Client: The target is a DUF4440 domain-containing protein, or possibly one domain of it: MGKDVTTGTGDDVQADILAIHEQWSTAIVSNDAERIGRFMADDWVIVSDSGITSKEQFLSIIQSGELTHSTFDRVNDARVRTYGDTAVLTARLTNTAHYRGRQFDADEWTTDVFVRRNGRWLCVLSHITAAATP

The starting nanobody, numbered sequentially like the target, is: QVQLVESGGGLVQAGGSLRLSCAASGSKFRVYSFGWYRQAPGKQRELVAAIDDSDQTNYADSVKGRFTISRDNAKNTVYLQMNSLKPGDTAVYYCNLLEYKRYYIRDYWGQGTQVTVSS

Backbone model:
């Protein structure tokens, strides 16, 4: 099944990005900071309406045990576009997180930008916006 | 940034009631969760009650059925109604405002208000 979003790129890149995203989602709910970090470039950041958070800031909170995720799910088909050694994945995601005894449920549109570096795809940028209520 | 000011603490006899208030000031509030924490002498600060931006609440087991958290979005104020107070509820109570997005976390804390429950 071909993907309509890229020119000159085969289904292999789309399949690779989807598989990587699924593996990363699984790593997030494992709450293992080293495992989660393997999918992220050293200079990765996430942007939200609250600002920018670095890989180090995020992973340190996971490493400390203050933040855990119990679910992290893609709730629709992802849209993937490839531009040479750059791939952009957009999906709607839900997650359940726990921080200092408090539960947070999120439903967000997420864009993840992946760059191929040394034969590996790593996420360099994530951007989130809250999904509108149904 | 955000500043939080608690009020409503004091001395009360066991079985009595108090209502704590926490006024948040600042020009912009994003996805926020309010919480009340307490710290008794020699103990770690513990979550007492929280309310999220969808008005879902959660409570520590020790206060369920006795305490109620609520908020007034127009006044940027969160409340803790404390009924059937026990000496074990004696603590400094802290208001907390939590900005949480996936991978972005920022806490704001009030100065604390003393609640003392006499037997």
């Amino acid at each position: 099944m071909g993907k309509d979003v890229t020119t000159g790129t085969g289904d292999d890149v789309q399949a690779d990005i989807l598989a990587i995203h699924e593996q990363w989602s699984t790593a997030i709910v494992s709450n293992d900071a080293e495992r989660i970090g393997r999918f992220m470039a050293d200079d990765w950041v996430i942007v939200s309406d609250s600002g920018i958070t670095s890989k180090e800031q995020f992973l340190s909170i996971i490493q400390s045990g203050e933040l855990t995720h119990s679910t992290f799910d893609r709730v629709n088909d992802a849209r993937v576009r490839t531009y040479g050694d750059t791939a952009v994945l957009t999906a709607r995601l839900t997650n359940t997180a726990h921080y200092r005894g408090r539960q947070f449920d999120a439903d967000e549109w997420t864009t993840d930008v992946f760059v191929r570096r040394n034969g590996r795809w790593l996420c360099v940028l994530s951007h989130i916006t809250a999904a509108a209520t149904p | 940034q955000v500043q939080l000011v608690e009020s409503g603490g004091g001395l009360v006899q066991a079985g009595g009631s108090l209502r704590l208030s926490c006024a948040a000031s600042g020009s912009k509030f994003r996805v926020y969760s309010f919480g009340w924490y307490r710290q008794a002498p020699g103990k770690q600060r513990e979550l007492v009650a929280a309310i999220d931006d969808s008005d879902q609440t959660n409570y520590a087991d020790s206060v369920k059925g006795r305490f109620t958290i609520s908020r007034d979005n127009a006044k940027n104020t969160v409340y803790l109604q404390m009924n059937s107070l026990k000496p074990g509820d004696t603590a400094v109570y802290y208001c907390n405002l939590l900005e949480y997005k996936r991978y972005y976390i920022r806490d704001y804390w009030g100065q604390g208000t003393q609640v003392t429950v006499s037997s």

Consultant: Every structure and binding effect here is computed, not measured.

Client: What does K101I do? In the binder's CDR3, K101 packs against target S48 and forms a salt bridge with target D49.

Consultant: It comes out behind in the prediction, with no reliable pose. Isoleucine cannot pair with an acid, so the missing charge is a likely cause.

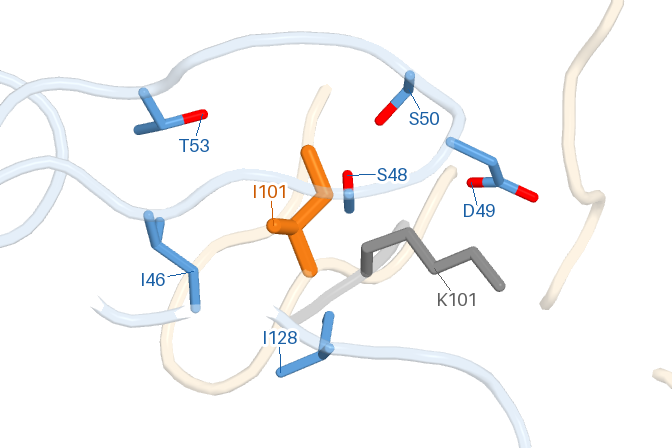
K101I near target S48, D49 and S50, with the old side chain gray, the new one orange and target residues blue. Only one of the repeated predictions is pictured each time, with dashes for its possible hydrogen bonds; the text follows the consensus of the predictions, so the two can differ.

Client: And Y100W? This CDR3 tyrosine lies against target L67, A97 and F104.

Consultant: That is a predicted loss, and the binder's placement becomes uncertain. The patch may suit a single ring but lack room for tryptophan.

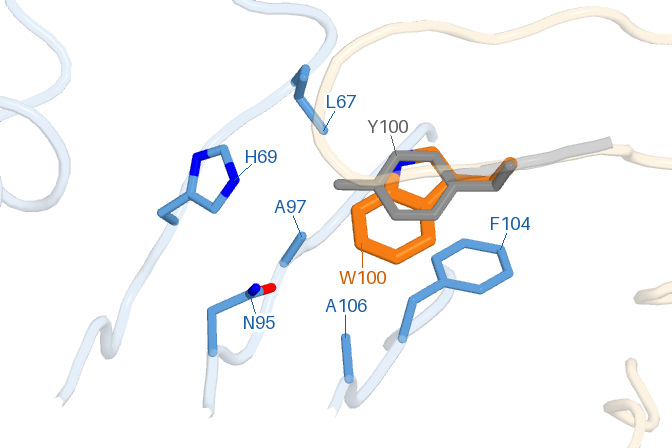
Y100W near target L67, A97 and F104.

Client: What about S33R+R102I? S33 in CDR1 hydrogen-bonds to the target's R102. The binder's own R102, in CDR3, touches target F72 and I128, bonds to T110 and forms a salt bridge with E108.

Consultant: The mutant falls behind in the prediction and has no dependable pose. Arginine at 33 may repel the target's arginine, and isoleucine cannot replace the polar bonds, but the effects are not separable.

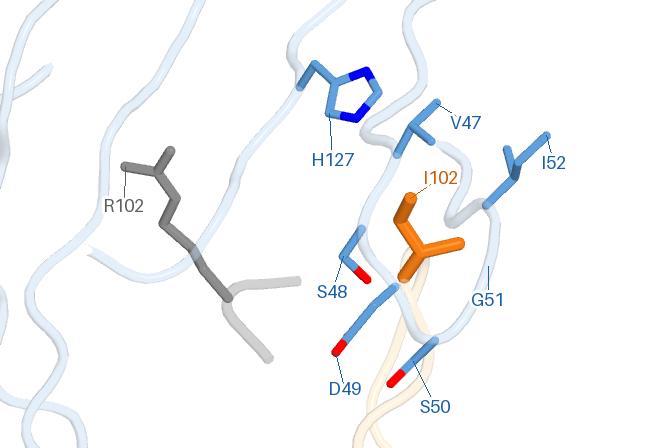
R102I, laid onto the earlier design's pose, near target S48, D49 and S50.

Client: How does S33T fare, at that same serine bonded to target R102?

Consultant: It is about level in the prediction, so the starting design stays. Threonine only grazes target R102 and F104, while binder Y104 picks up target I52. The serine's bonds seem replaceable.

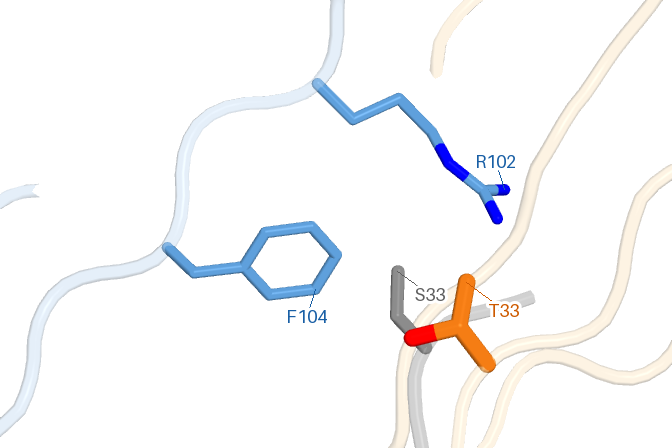
S33T near target R102 and F104.

Client: And Y103R? This CDR3 ring rests on target W44, I46, T53 and F58, with a backbone bond to T53.

Consultant: The result is a predicted loss, without a trustworthy pose. A charged group probably fits poorly on such a hydrophobic surface.

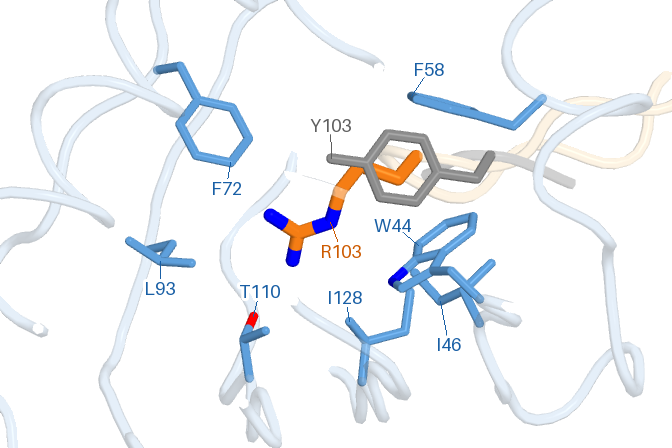
Y103R near target W44, I46 and F58.

Client: What about D52N in CDR2, where the aspartate has no stable target contact?

Consultant: It comes out ahead in the prediction and becomes the running best. N52 brushes target Q103. Binder R102 gains target I46 but loses T110, and binder Y103 reaches target L67 and H69 as binder I105 leaves L67. A neutral amide may be easier than a charge to seat at the interface.

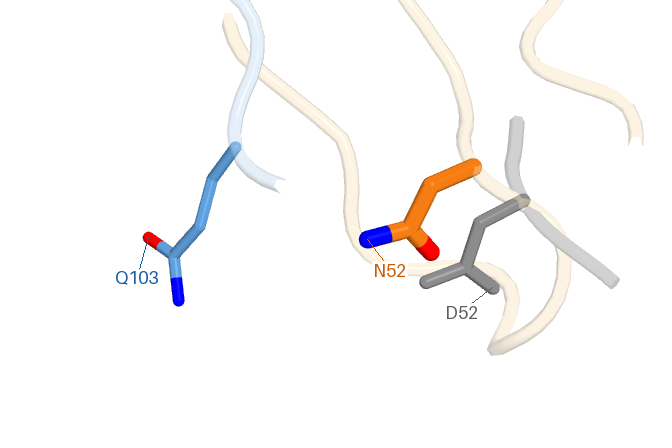
D52N near target Q103.

Client: And Y32N? This CDR1 tyrosine also lacks a lasting contact.

Consultant: It brings a predicted gain and is carried forward. N32 lightly touches target F104, binder R102 recovers its bond to target T110, and binder Y100 leaves target A97. The benefit may be indirect, through loop shape.

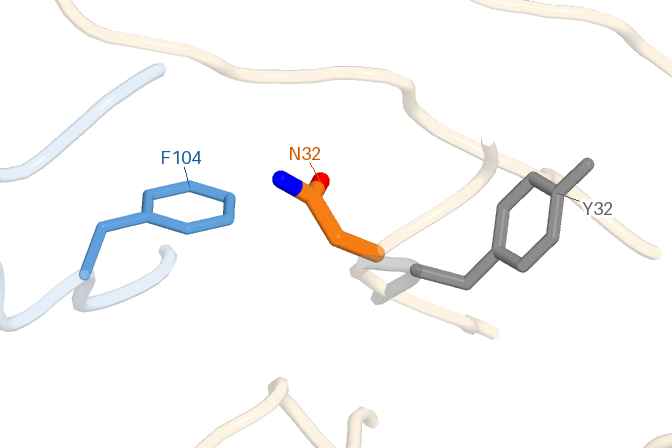
Y32N near target F104.

Client: What happens with F34W+Q56T? F34 in CDR1 grazes target R102, and Q56 in CDR2 hydrogen-bonds to target D105.

Consultant: The pair moves ahead in the prediction, and both join the running best. W34 still only grazes target R102, T56 packs against target Q103, and binder N32 settles onto target F104. The fit along this strand may be closer, but neither mutation can take the credit alone.

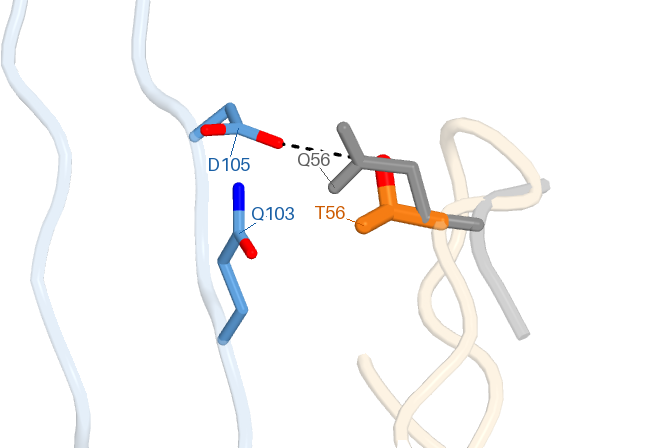
Q56T near target Q103 and D105.

Client: How about D55G+R102Y+R106E? D55 in CDR2 and R106 in CDR3 make no steady contacts. Binder R102 now packs against target I46, F72, E108 and I128, with its salt bridge to E108 and bond to T110.

Consultant: Together they give a predicted loss. G55 and E106 make no steady contacts either. Y102 keeps target I46, E108 and I128 but has neither polar bond, and binder Y103 loses its backbone bond to target T53. The ring may not repay those losses here.

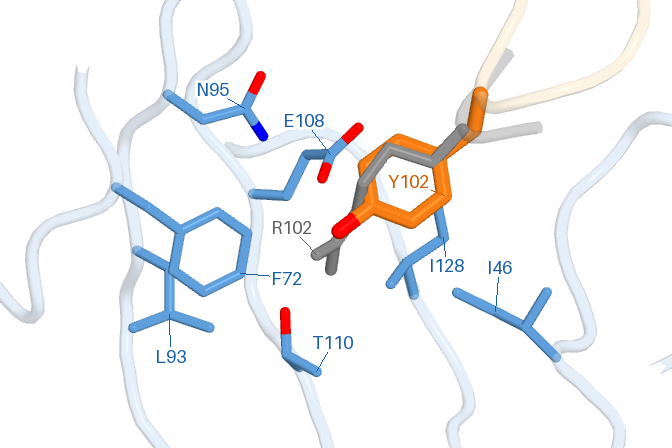
R102Y near target I46, E108, T110 and I128.

Client: And R102Y+R106E, replacing the arginine paired with target E108 and the one without contacts?

Consultant: The prediction is roughly unchanged, so the running best stands. Y102 packs against target S48, E108 and I128, and bonds to E108 and, through backbone, T53. Binder Y103 gains target I61. These may offset the missing salt bridge.

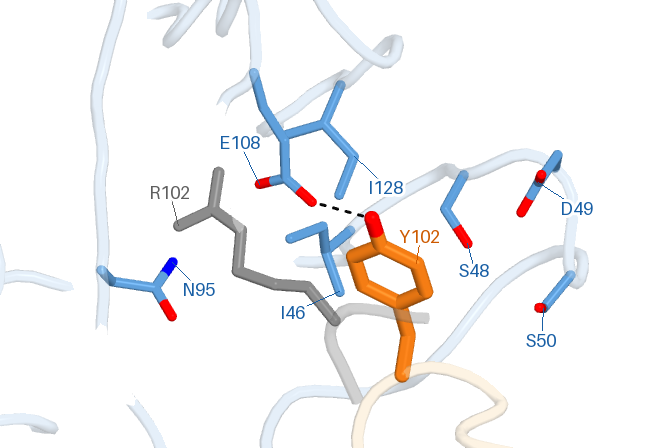
R102Y near target S48, E108 and I128.

Client: What about R30F+R102H? R30 in CDR1 bonds to the backbone of target D49, and binder R102 holds target E108 and T110.

Consultant: This mutant comes out far behind in the prediction. F30 finds no stable partner, and H102 bonds to target E108 and touches I128 but misses I46, F72 and T110. Removing two positive charges beside target acids may be costly, though each one's share is unknown.

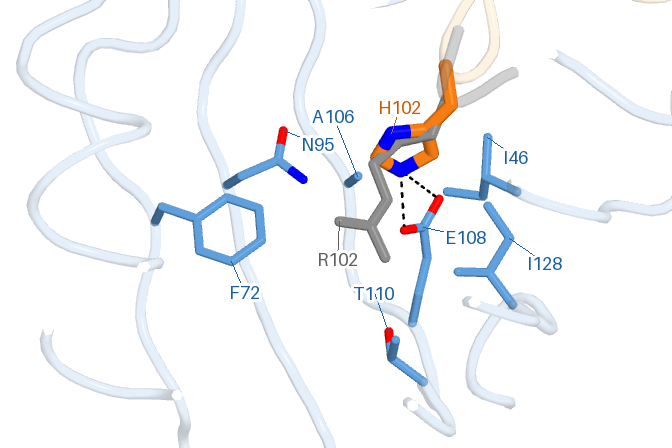
R102H near target I46, E108 and I128.

Client: And R102Y alone, at the arginine that bridges to target E108?

Consultant: By itself it is a predicted loss. Y102 bonds to target E108 and touches S48 and I128, but binder E99, Y103 and Y104 lose contacts with target S50, T53 and G51, respectively. Tyrosine seems to depend on its surroundings, although the contacts don't show why adding R106E evens things out.

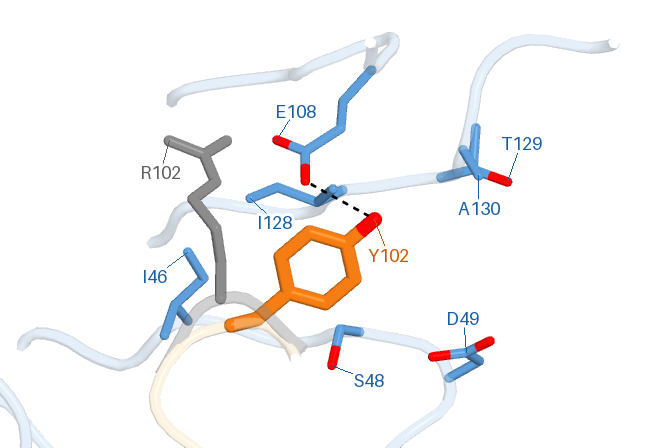
R102Y near target S48, E108 and I128.

Client: What does D107E do? This CDR3 aspartate is now only in slight contact with target R100.

Consultant: It falls behind in the prediction. E107 does form a salt bridge with target R100, but binder Y100 loses target Y99. An exposed ion pair may be worth less than that packing.

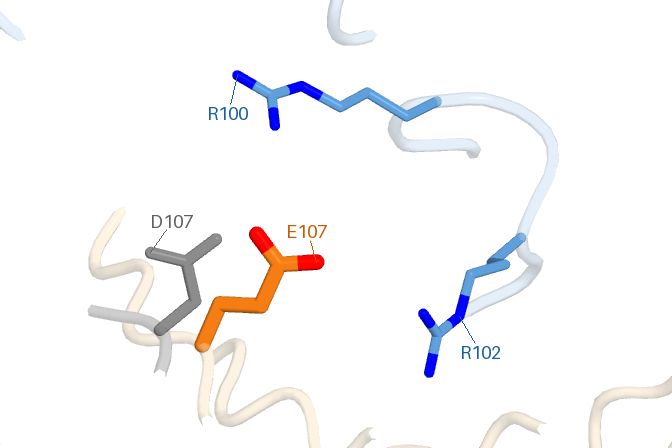
D107E near target R100 and R102.

Client: And F29S, in CDR1, where the phenylalanine has no steady target contact?

Consultant: The predicted loss is large. S29 has no stable partner either, yet contacts rearrange: binder V31 replaces N32 on target F104, and binder Y100 trades target Y99 for H69. The ring may support the loop from within.

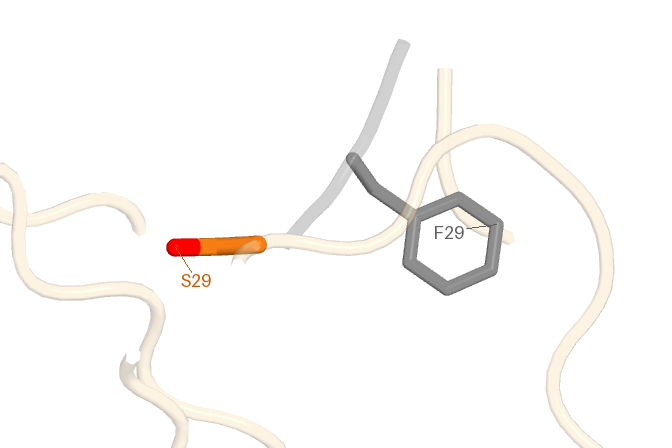
F29S, with the old binder laid onto the new pose and no target residue close enough to draw.

Client: How about Y103F? The tyrosine now covers target I46, T53, F58, L67 and H69, with a hydrogen bond to H69 and a backbone bond to T53.

Consultant: It lands far behind in the prediction. F103 keeps target I46, T53 and F58 but loses L67, H69 and both bonds. Only the hydroxyl is removed, so that group probably helps position the ring.

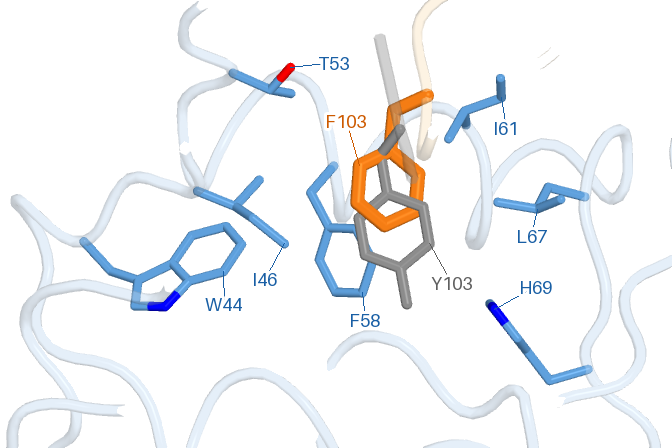
Y103F near target T53, F58, L67 and H69.

Client: What about K28I+D55G+R102Y? K28 in CDR1 and D55 lack steady contacts, while binder R102 still pairs with target E108.

Consultant: This is a predicted gain, and all three enter the running best. I28 and G55 make no steady contacts, but Y102 now lies on target I46, T53, F58 and I128. Binder F29 reaches target D49 and S50, and binder K101 trades its salt bridge with target D49 for a backbone bond to S50. Since R102Y alone falls behind, its companions may let the ring settle on the hydrophobic patch. Neither is tested singly.

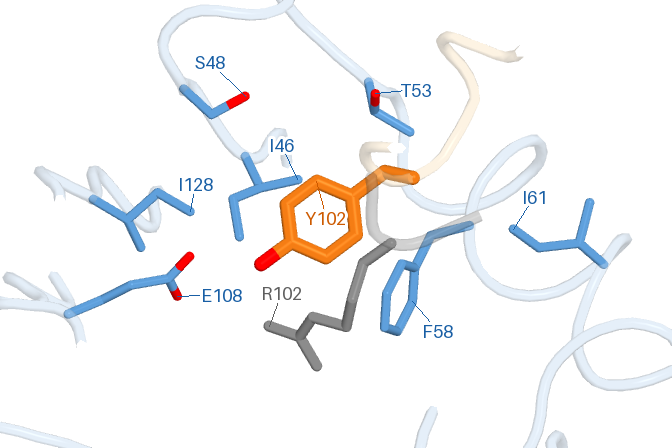
R102Y, with the old binder laid onto the new pose, near target I46, T53, F58 and I128.

Client: And L98G+Y102F? L98 in CDR3 packs against target Y99, R102 and F104, and Y102 against target I46, T53, F58 and I128.

Consultant: A large predicted loss follows, and the pose shifts. G98 hardly reaches target R102 and F104, F102 touches only target S48 and I128, and binder F29 and R30 let go of target D49. Glycine probably leaves a gap and loosens the loop, though the missing hydroxyl may also matter.

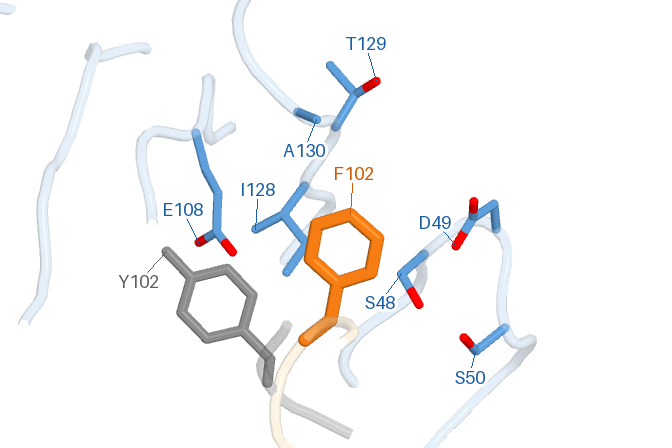
Y102F, with the old binder laid onto the new pose, near target S48, E108 and I128.

Client: What about D53R+T56S+Y100F? D53 in CDR2 grazes target F104, T56 now bonds to target D105, and Y100 rests on target L67, Y99 and F104.

Consultant: The mutant comes out well behind in the prediction, a large loss. R53 has no stable contact, S56 only brushes target Q103 and D105, and F100 loses target Y99. Binder S54 gains a bond to target D105, apparently too little to compensate. No single mutation can be blamed.

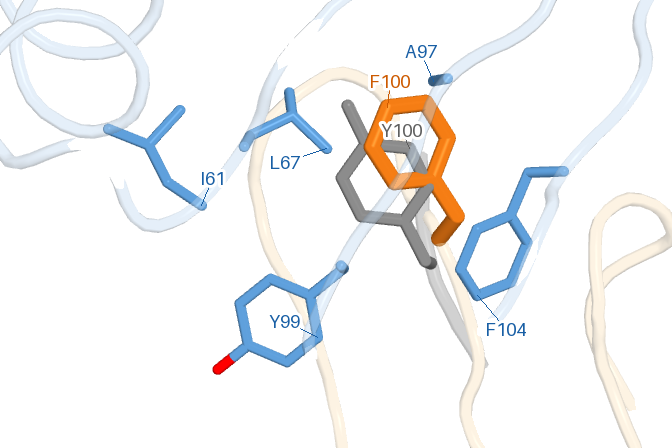
Y100F near target L67, Y99 and F104.

Client: Which design is best overall?

Consultant: The one with K28I+Y32N+F34W+D52N+D55G+Q56T+R102Y, which has a confidently modelled interface and a large predicted gain over the start: QVQLVESGGGLVQAGGSLRLSCAASGSIFRVNSWGWYRQAPGKQRELVAAINDSGTTNYADSVKGRFTISRDNAKNTVYLQMNSLKPGDTAVYYCNLLEYKYYYIRDYWGQGTQVTVSS

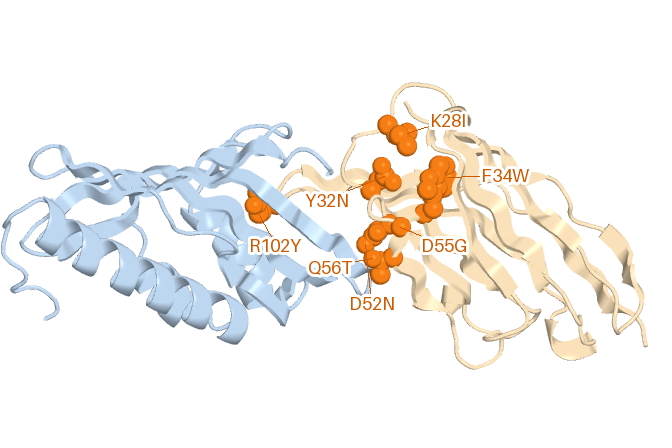
The final complex, with the target pale blue, the binder pale orange and side chains that differ from the start as orange spheres.

Client: So what does this target want from a binder?

Consultant: The predictions favor a CDR3 rich in tyrosine and other packing side chains. Binder L98 and Y100 cover target Y99 and F104, and binder Y103 finally rests on target T53, Q57 and I61. At binder position 102, arginine does better as a lone choice, while tyrosine, lying on target I46, F58 and I128, is favored together with I28 and G55.

Around that core, they favor positive charges at target acids, with binder R30 on D49 and binder K101 on E108. Neutral polar groups hold the rest: binder S33, Y37 and N96 bond to target R102, and binder N52 and T56 to target D105.

They disfavor isoleucine at binder position 101, tryptophan at 100, arginine or phenylalanine at 103, and glutamate at 107 despite its salt bridge. They also warn against shrinking binder F29, which matters even when it has no steady contact with the target.